The target was a probable glycine cleavage system H protein from the Asgard group, or possibly one domain of it. Its site combined strands and loops with a neighbouring acidic helical region, and the binder was a 64-residue minibinder.

Target sequence: MSKGTSKATKVIDGLYYTKEHEWARVEGDLVVVGITDYAQHALHEITFVEIMQSGTTLNAGEECGLVESMKASSDVFSPVSGQIVEVNTSLEDSPETVNEDPYGKGWMYKIRPSNLKADLKKLMDSKAYASFVASKT

Starting binder sequence: DKSLEEELEELFSRPFENFEEFRRELRRLLNRFPDEELEPYIDEIRDEMRYFHRYFEELERAAR

Computed backbone of the complex, before any changes:
């Protein structure tokens, strides 16, 4: 029987991850992006989320947004090159959704990739990301 | 000595040049208090972040 009552950081199979703690989910011809469970735990209560507007063209690794918590601020970087096509505007009213459901309702933006295959090769899968996060303790 | 409630009230009532200044000053204030004292104010802080963000967006739009 495993020990401990504290919840381990959740990592979702089938996603791609950056070293900056963003996740990427390929959905048809779009990529959905958010921050990981590890990242939202490290930030604590999130108070504000801002992403660049739809139509913005980004290079992979480029800064494209901001997440504020009570005591810290963290930039959001794009895992892939492409153009933002949709931003989750519900986070304007309810930024805590990122804390509550980082991989689901807490998604931040959708991007139409311009170099997907090459960009994904540079990202971590769930196993690599879990090992990466574990090395942080 | 001012309470956290008094300091927040003063901060939210004074003018700022832009949203970045507001965010910076708020973070500086909140970092002076332990997390457990901040917890009752989380929802208010979220509301004020949204308010000031929208306020400065409107000012920038009007200044064109």
């Amino acid at each position: 029987m495993s020990k401990g009552t504290s919840k381990a950081t959740k990592v979702i199979d089938g996603l791609y991850y950056t070293k900056e703690h963003e996740w990427a989910r390929v959905e048809g011809d779009l990529v959905v992006v958010g921050i990981t469970d590890y990242a939202q735990h490290a930030l604590h209560e999130i108070t504000f989320v801002e992403i660049m507007q739809s139509g913005t063209t980004l290079n992979a690794g480029e800064e494209c947004g901001l997440v504020e918590s009570m005591k810290a601020s963290s930039d959001v970087f794009s895992p892939v090159s492409g153009q933002i096509v949709e931003v989750n505007t519900s986070l304007e009213d309810s930024p805590e959704t990122v804390n509550e459901d980082p991989y689901g309702k807490g998604w931040m933006y959708k991007i139409r990739p311009s170099n997907l295959k090459a960009d994904l090769k540079k990202l971590m899968d769930s196993k690599a990301y879990a090992s990466f996060v574990a090395s942080k303790t | 000595d001012k309470s956290l409630e008094e300091e927040l009230e003063e901060l939210f009532s004074r003018p700022f040049e832009n949203f970045e200044e507001f965010r910076r000053e708020l973070r500086r204030l909140l970092n002076r208090f332990p997390d457990e004292e901040l917890e009752p104010y989380i929802d208010e802080i979220r509301d004020e972040m949204r308010y000031f963000h929208r306020y400065f967006e409107e000012l920038e739009r009007a200044a064109r």

In the starting complex, helix 2 of the binder faced the target's strand residues F48 and E68 and its loop residues M70 and K71. The following loop and helix 3 also met K71, while helix 4 ran from the target's M70 past T47 and F48 and reached D93 and E96. All structures and binding effects described here were predicted by a model, and experiments might show otherwise.

## Variant 1: R50H, H53R and R54H

Relative to the starting design, which was the first baseline, R50H, H53R and R54H together were predicted to disfavour complex formation. Binder R50 and R54 had formed salt bridges with the target's D93, whereas H50 offered a hydrogen bond and packing, and H54 scarcely reached it. R53 still lay against target F48, added contact with E92, and hydrogen-bonded to the V49 backbone instead of E50. Replacing arginines with largely neutral histidines beside an aspartate may have been costly, but no mutation was isolated.

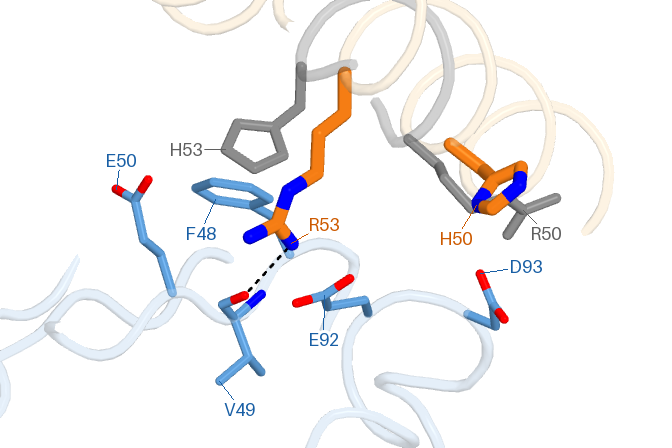
H53R and R50H near target F48, E50, E92 and D93, with old side chains in gray, new ones in orange and target residues in blue. Each close-up shows one of several predicted models, with close polar atoms joined by dashes; only those that persist from model to model count as bonds in the text.

## Variant 2: R27Y

Grafting R27Y onto the baseline greatly loosened its predicted grip. In helix 2, R27 had paired with the target's E68 and rested against K71 and A72. The tyrosine variant could not be placed reliably, leaving it unclear whether the lost charge or the rigid ring was responsible.

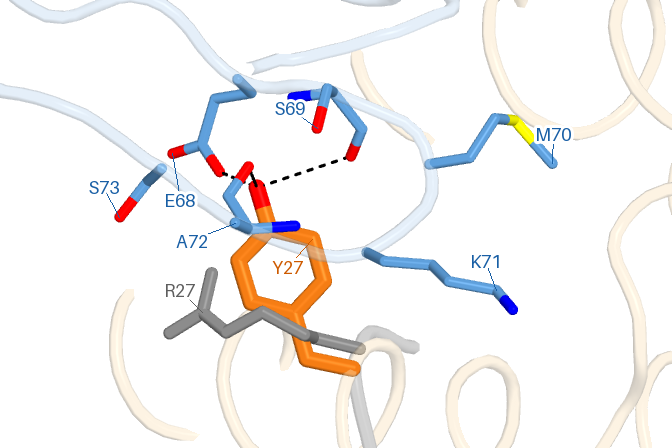
R27Y beside target residues E68 to S73.

## Variant 3: R27M

Introduced into the binder, R27M left the predicted affinity about the same and was not retained. Methionine gave up the salt bridge but lay against the target's E68, K71 and A72. A long, flexible side chain therefore seemed sufficient, suggesting that tyrosine had suffered more from its shape than from its lack of charge.

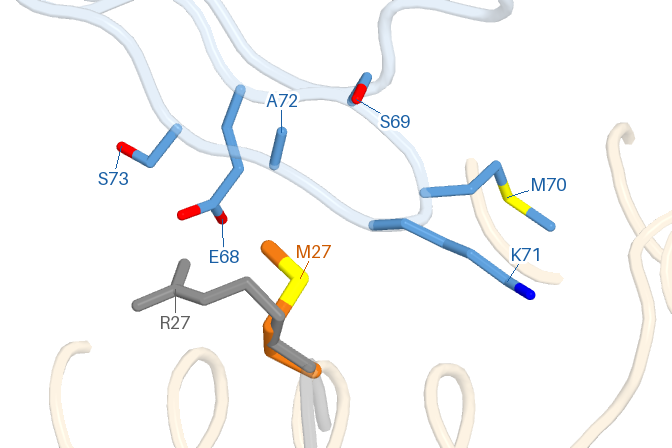
R27M with the target segment from E68 to S73.

## Variant 4: F33R, D35N and R46M

With F33R, D35N and R46M, the modelled interface was far worse than the baseline's. The target's K71 had formed a hydrogen bond with the backbone of binder F33 and a salt bridge with D35. In helix 4, R46 had bonded to the target's I46 backbone, touched T47 and P95, and paired with E96. Losing these charge pairs was a plausible cause, although the variant had no dependable pose and the mutations could not be separated.

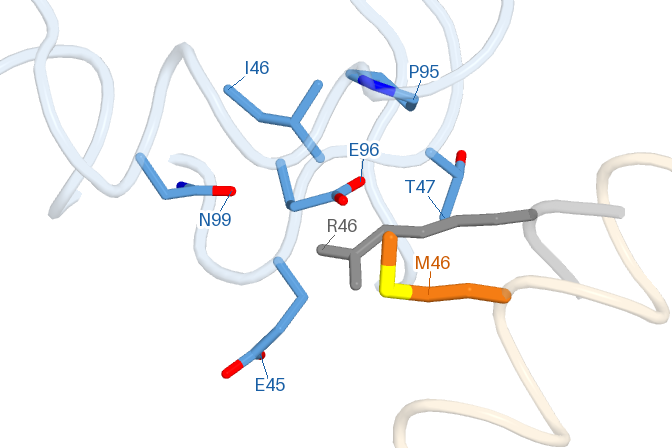
R46M among target I46, T47, P95 and E96.

## Variant 5: R23I

Compared with the baseline, R23I was predicted to disfavour complex formation strongly. From helix 2, R23 had touched the target's L66, formed a salt bridge with E68 and hydrogen-bonded to S73. The variant's placement was uncertain, but a short, branched hydrocarbon could supply neither polar interaction, which may explain the loss.

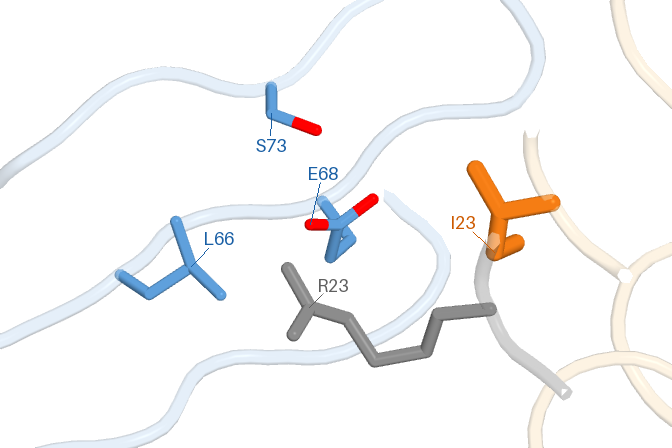
R23I near target L66, E68 and S73.

## Variant 6: R23K

Placing R23K on the baseline left its modelled grip essentially unchanged. Lysine still touched the target's E68 but formed its salt bridge with E50, while binder R27 gained hydrogen bonds to the target backbone at S69 and M70. A long, positive side chain appeared to suit this acidic patch even with a different partner. The baseline kept arginine.

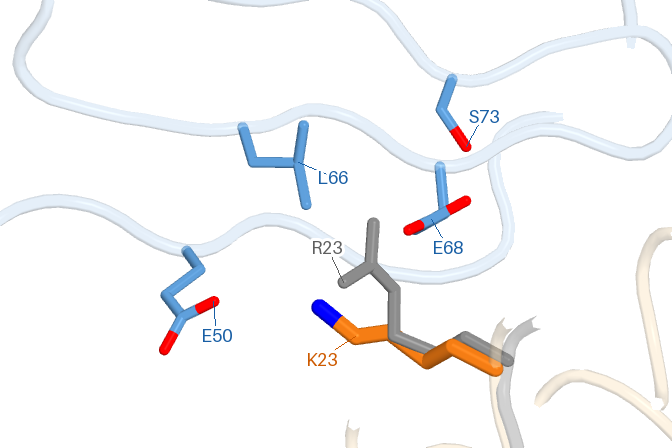
R23K near target E50, L66, E68 and S73.

## Variant 7: I42V

The mutation I42V improved the predicted affinity and entered the baseline. In helix 4, valine rested against the target's E45 and M70, as isoleucine had. Elsewhere, binder R46 and R50 lost their salt bridges to target E96 and D93, respectively. The smaller side chain may have fitted more easily, but the contacts did not explain the gain.

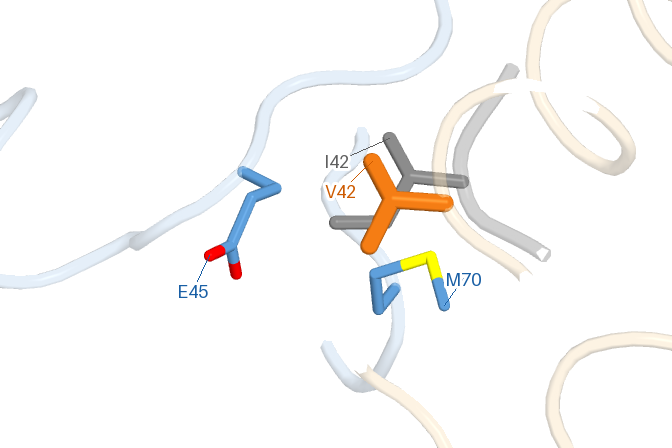
I42V beside target E45 and M70.

## Variant 8: L30E

The computed interface for L30E was much poorer than that of the new baseline. Leucine in helix 2 had lain against the target's M70, whereas glutamate only grazed S69 and M70. Binder R23 also lost its packing against target F48 and E68, and binder N31 its bond to the K71 backbone. A carboxylate was probably a poor neighbour for the nonpolar methionine.

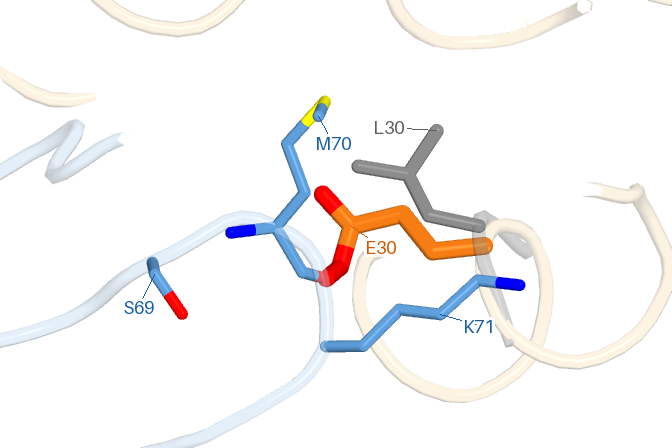
L30E near target S69, M70 and K71.

## Variant 9: F33R

Relative to the baseline, F33R seemed to leave predicted complex formation unaffected, and it was not carried forward. Both residues at this loop position bonded to the target's K71 through their backbone, which would explain why the side chain mattered little. By inference, the loss in variant 4 owed more to D35N, R46M or the combination.

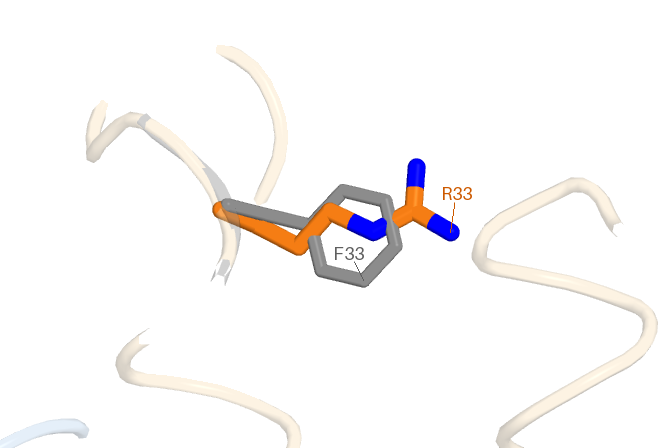
F33R, with no target residue close enough to be drawn.

## Variant 10: L38V

Grafting L38V onto the baseline tightened its predicted grip, and the mutation was kept alongside I42V. Valine in helix 3 preserved leucine's contacts with the target's M70 and K71. Binder R27 gained contact with target S73, although binder E39 approached the similarly charged target E45. Less bulk may have let the binder settle around the target loop, but the contacts gave no clear reason.

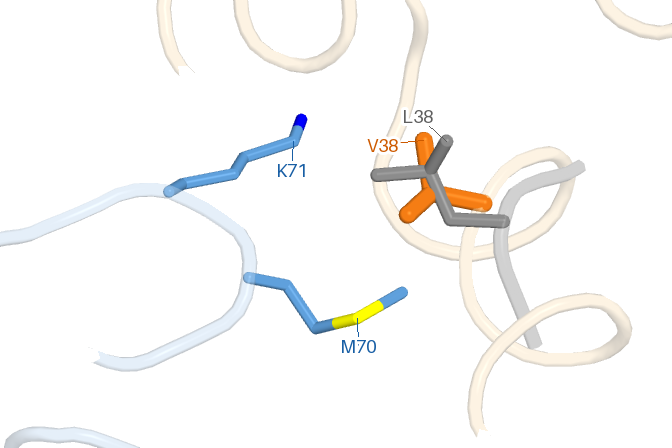
L38V beside target M70 and K71.

## Variant 11: L30N

Introduced alone, L30N roughly conserved the expected affinity, so the baseline stayed as it was. Asparagine replaced leucine's packing against the target's M70 with a hydrogen bond to that residue's backbone. The short, neutral amide apparently compensated for the lost hydrophobic contact, as glutamate had not.

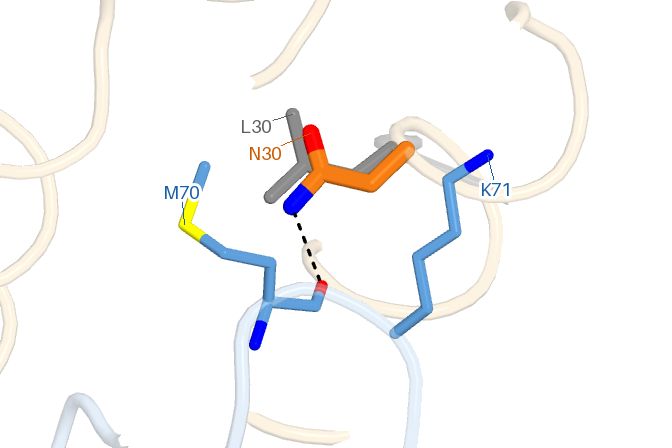
L30N beside target M70 and K71.

## Variant 12: F33W, I45H and M49F

For F33W, I45H and M49F together, the predicted interface fell far below the baseline's. Binder F33 had bonded through its backbone to target K71, while in helix 4, I45 had touched the target's M70, and M49 its T47 and F48. Bulkier rings may have crowded these surfaces, but no trustworthy pose emerged and no single mutation could be blamed.

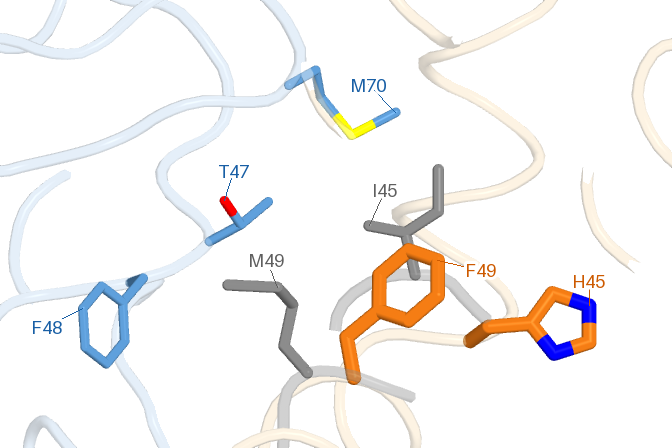
M49F and I45H, laid onto the earlier design's pose, near target T47, F48 and M70.

## Variant 13: P34W

Against the baseline, P34W was predicted to make complex formation much less favourable. This loop proline had only brushed the target's K71, and the variant could not be positioned with confidence, so contacts did not account for the effect. Proline may have shaped the backbone between binder F33 and D35, both partners of K71, or tryptophan may have been too large.

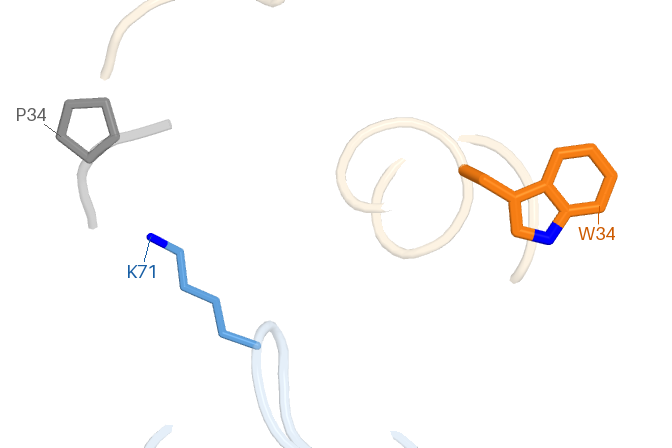
P34W, laid onto the earlier design's pose, near target K71.

## Variant 14: R23N

Adding R23N to the baseline sharply weakened its modelled grip. Arginine had by then rested against the target's F48 and E68 while keeping its salt bridge to E68. No reliable arrangement was found for asparagine, whose polarity seemed inadequate without the reach and charge shared by arginine and lysine.

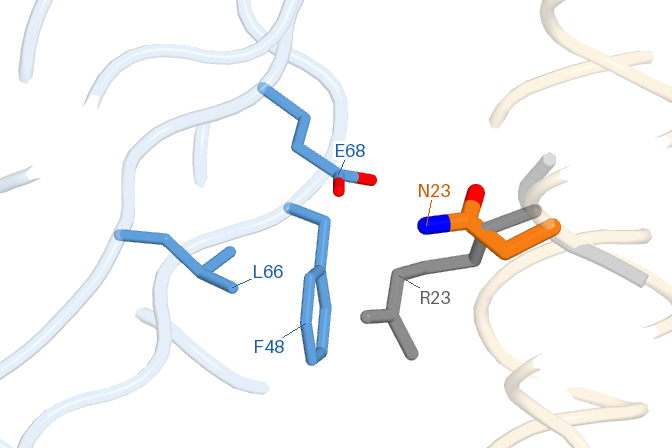
R23N, laid onto the earlier design's pose, near target F48, L66 and E68.

## Variant 15: F19V

Introduced into the binder, F19V severely compromised the predicted affinity. The phenylalanine in helix 2 had lain against the target's F48, an aromatic partner. Valine was probably too short to preserve that contact, although the variant's binding geometry remained unresolved.

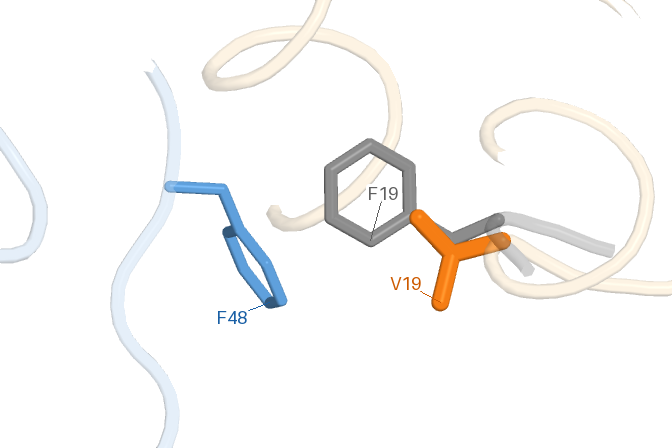
F19V beside target F48.

## Variant 16: L30N, M49I and R50K

With L30N, M49I and R50K, the computed interface was better than the baseline's, and all three were carried forward. N30 exchanged leucine's packing against the target's M70 for a bond to its backbone, and also touched K71. I49 retained methionine's contacts with target T47 and F48, and K50, like arginine, touched target D93 and bonded to its backbone. Since L30N alone had been neutral, the gain presumably came from one or both helix 4 mutations or from the combination.

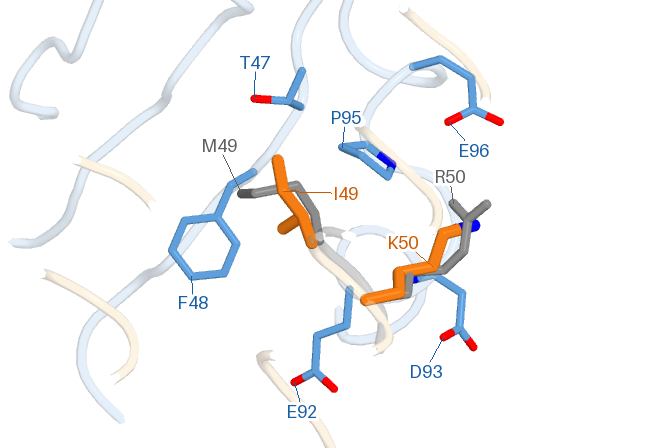
M49I and R50K near target T47, F48, D93 and E96.

## Variant 17: N30Q

Relative to this baseline, N30Q was predicted to hinder complex formation severely. Asparagine had bonded to the target's M70 backbone and touched K71, but glutamine made only marginal contact with M70. Binder R27 also lost its salt bridge to target E68, and binder N31 its bond to the K71 backbone. The extra methylene probably misplaced the amide, and suggested that length as well as charge had counted against glutamate.

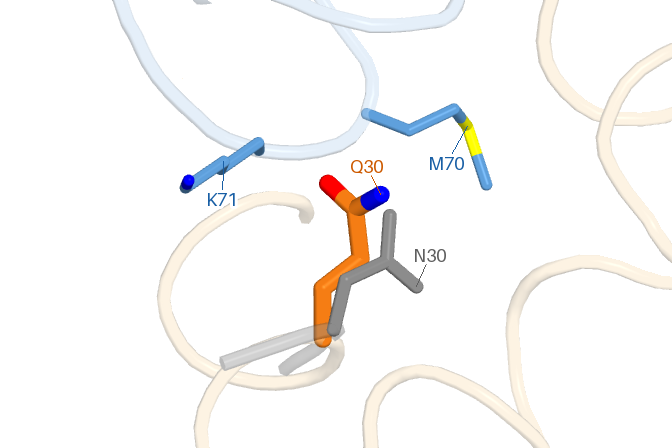
N30Q beside target M70 and K71.

## Variant 18: R23V

Grafting R23V onto the baseline greatly reduced its expected hold on the target. Arginine had packed against target F48 and paired with E68, whereas the valine variant had no well-defined placement. As with isoleucine and asparagine, the result pointed to a need for length and positive charge.

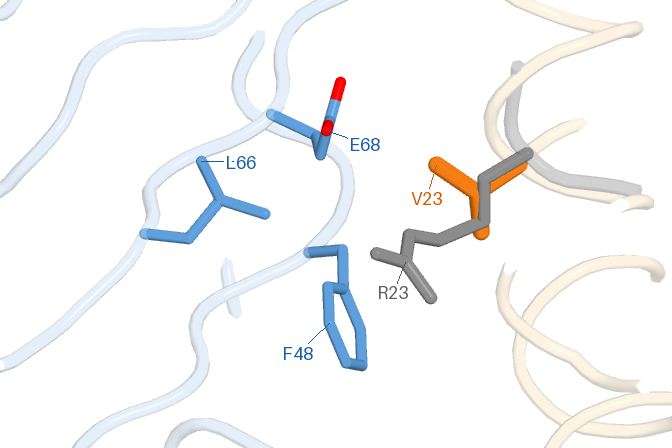
R23V near target F48, L66 and E68.

## Variant 19: V42L

The mutation V42L gave a much lower predicted affinity than the baseline's. Leucine kept valine's contact with the target's E45 but lost M70, which binder L26 and N30 now touched. Binder R27, N30 and N31 also lost interactions with target K71. Because valine and isoleucine had both reached M70, branching close to the backbone seemed to suit this position.

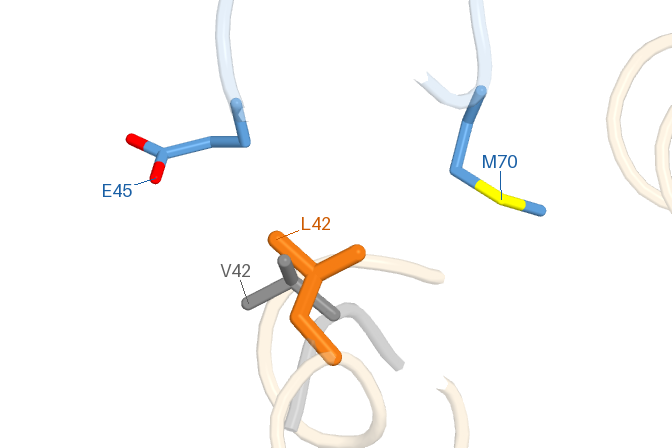
V42L beside target E45 and M70.

## The final design and the target's preferences

The best design overall was variant 16, which carried L30N, L38V, I42V, M49I and R50K. It was predicted to bind far better than the starting design, and its interface was modelled with confidence.

Final binder sequence: DKSLEEELEELFSRPFENFEEFRRELRRLNNRFPDEEVEPYVDEIRDEIKYFHRYFEELERAAR

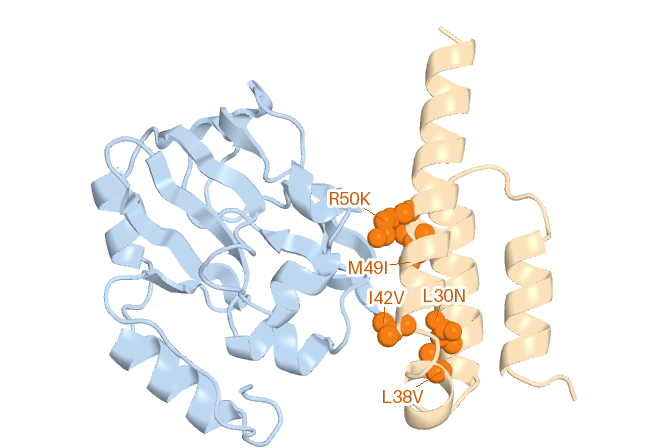
The final complex, with the target in pale blue, the binder in pale orange and side chains that differ from the start as orange spheres.

Along the target's strands, the predictions favoured phenylalanine at binder position 19 against F48, and a long, positive side chain at 23 near E68 and E50. Position 27 accepted flexible arginine or methionine. Around the target's M70 and K71 loop, they favoured compact valines at binder positions 38 and 42, and either leucine for packing or asparagine for backbone bonding at 30. Position 33 contributed through its backbone and tolerated arginine.

The best design also kept binder D35 paired with target K71, aliphatic residues at 45 and 49 over target M70, T47 and F48, and basic residues at 46 and 50 near target E96 and D93, although these positions were changed only in combinations. The predictions argued against short, uncharged residues at 23, valine at 19, tyrosine at 27, glutamate or glutamine at 30, tryptophan in place of P34, and leucine at 42. Overall, they favoured long, basic side chains facing the target's acidic patches and compact ones around its methionine loop.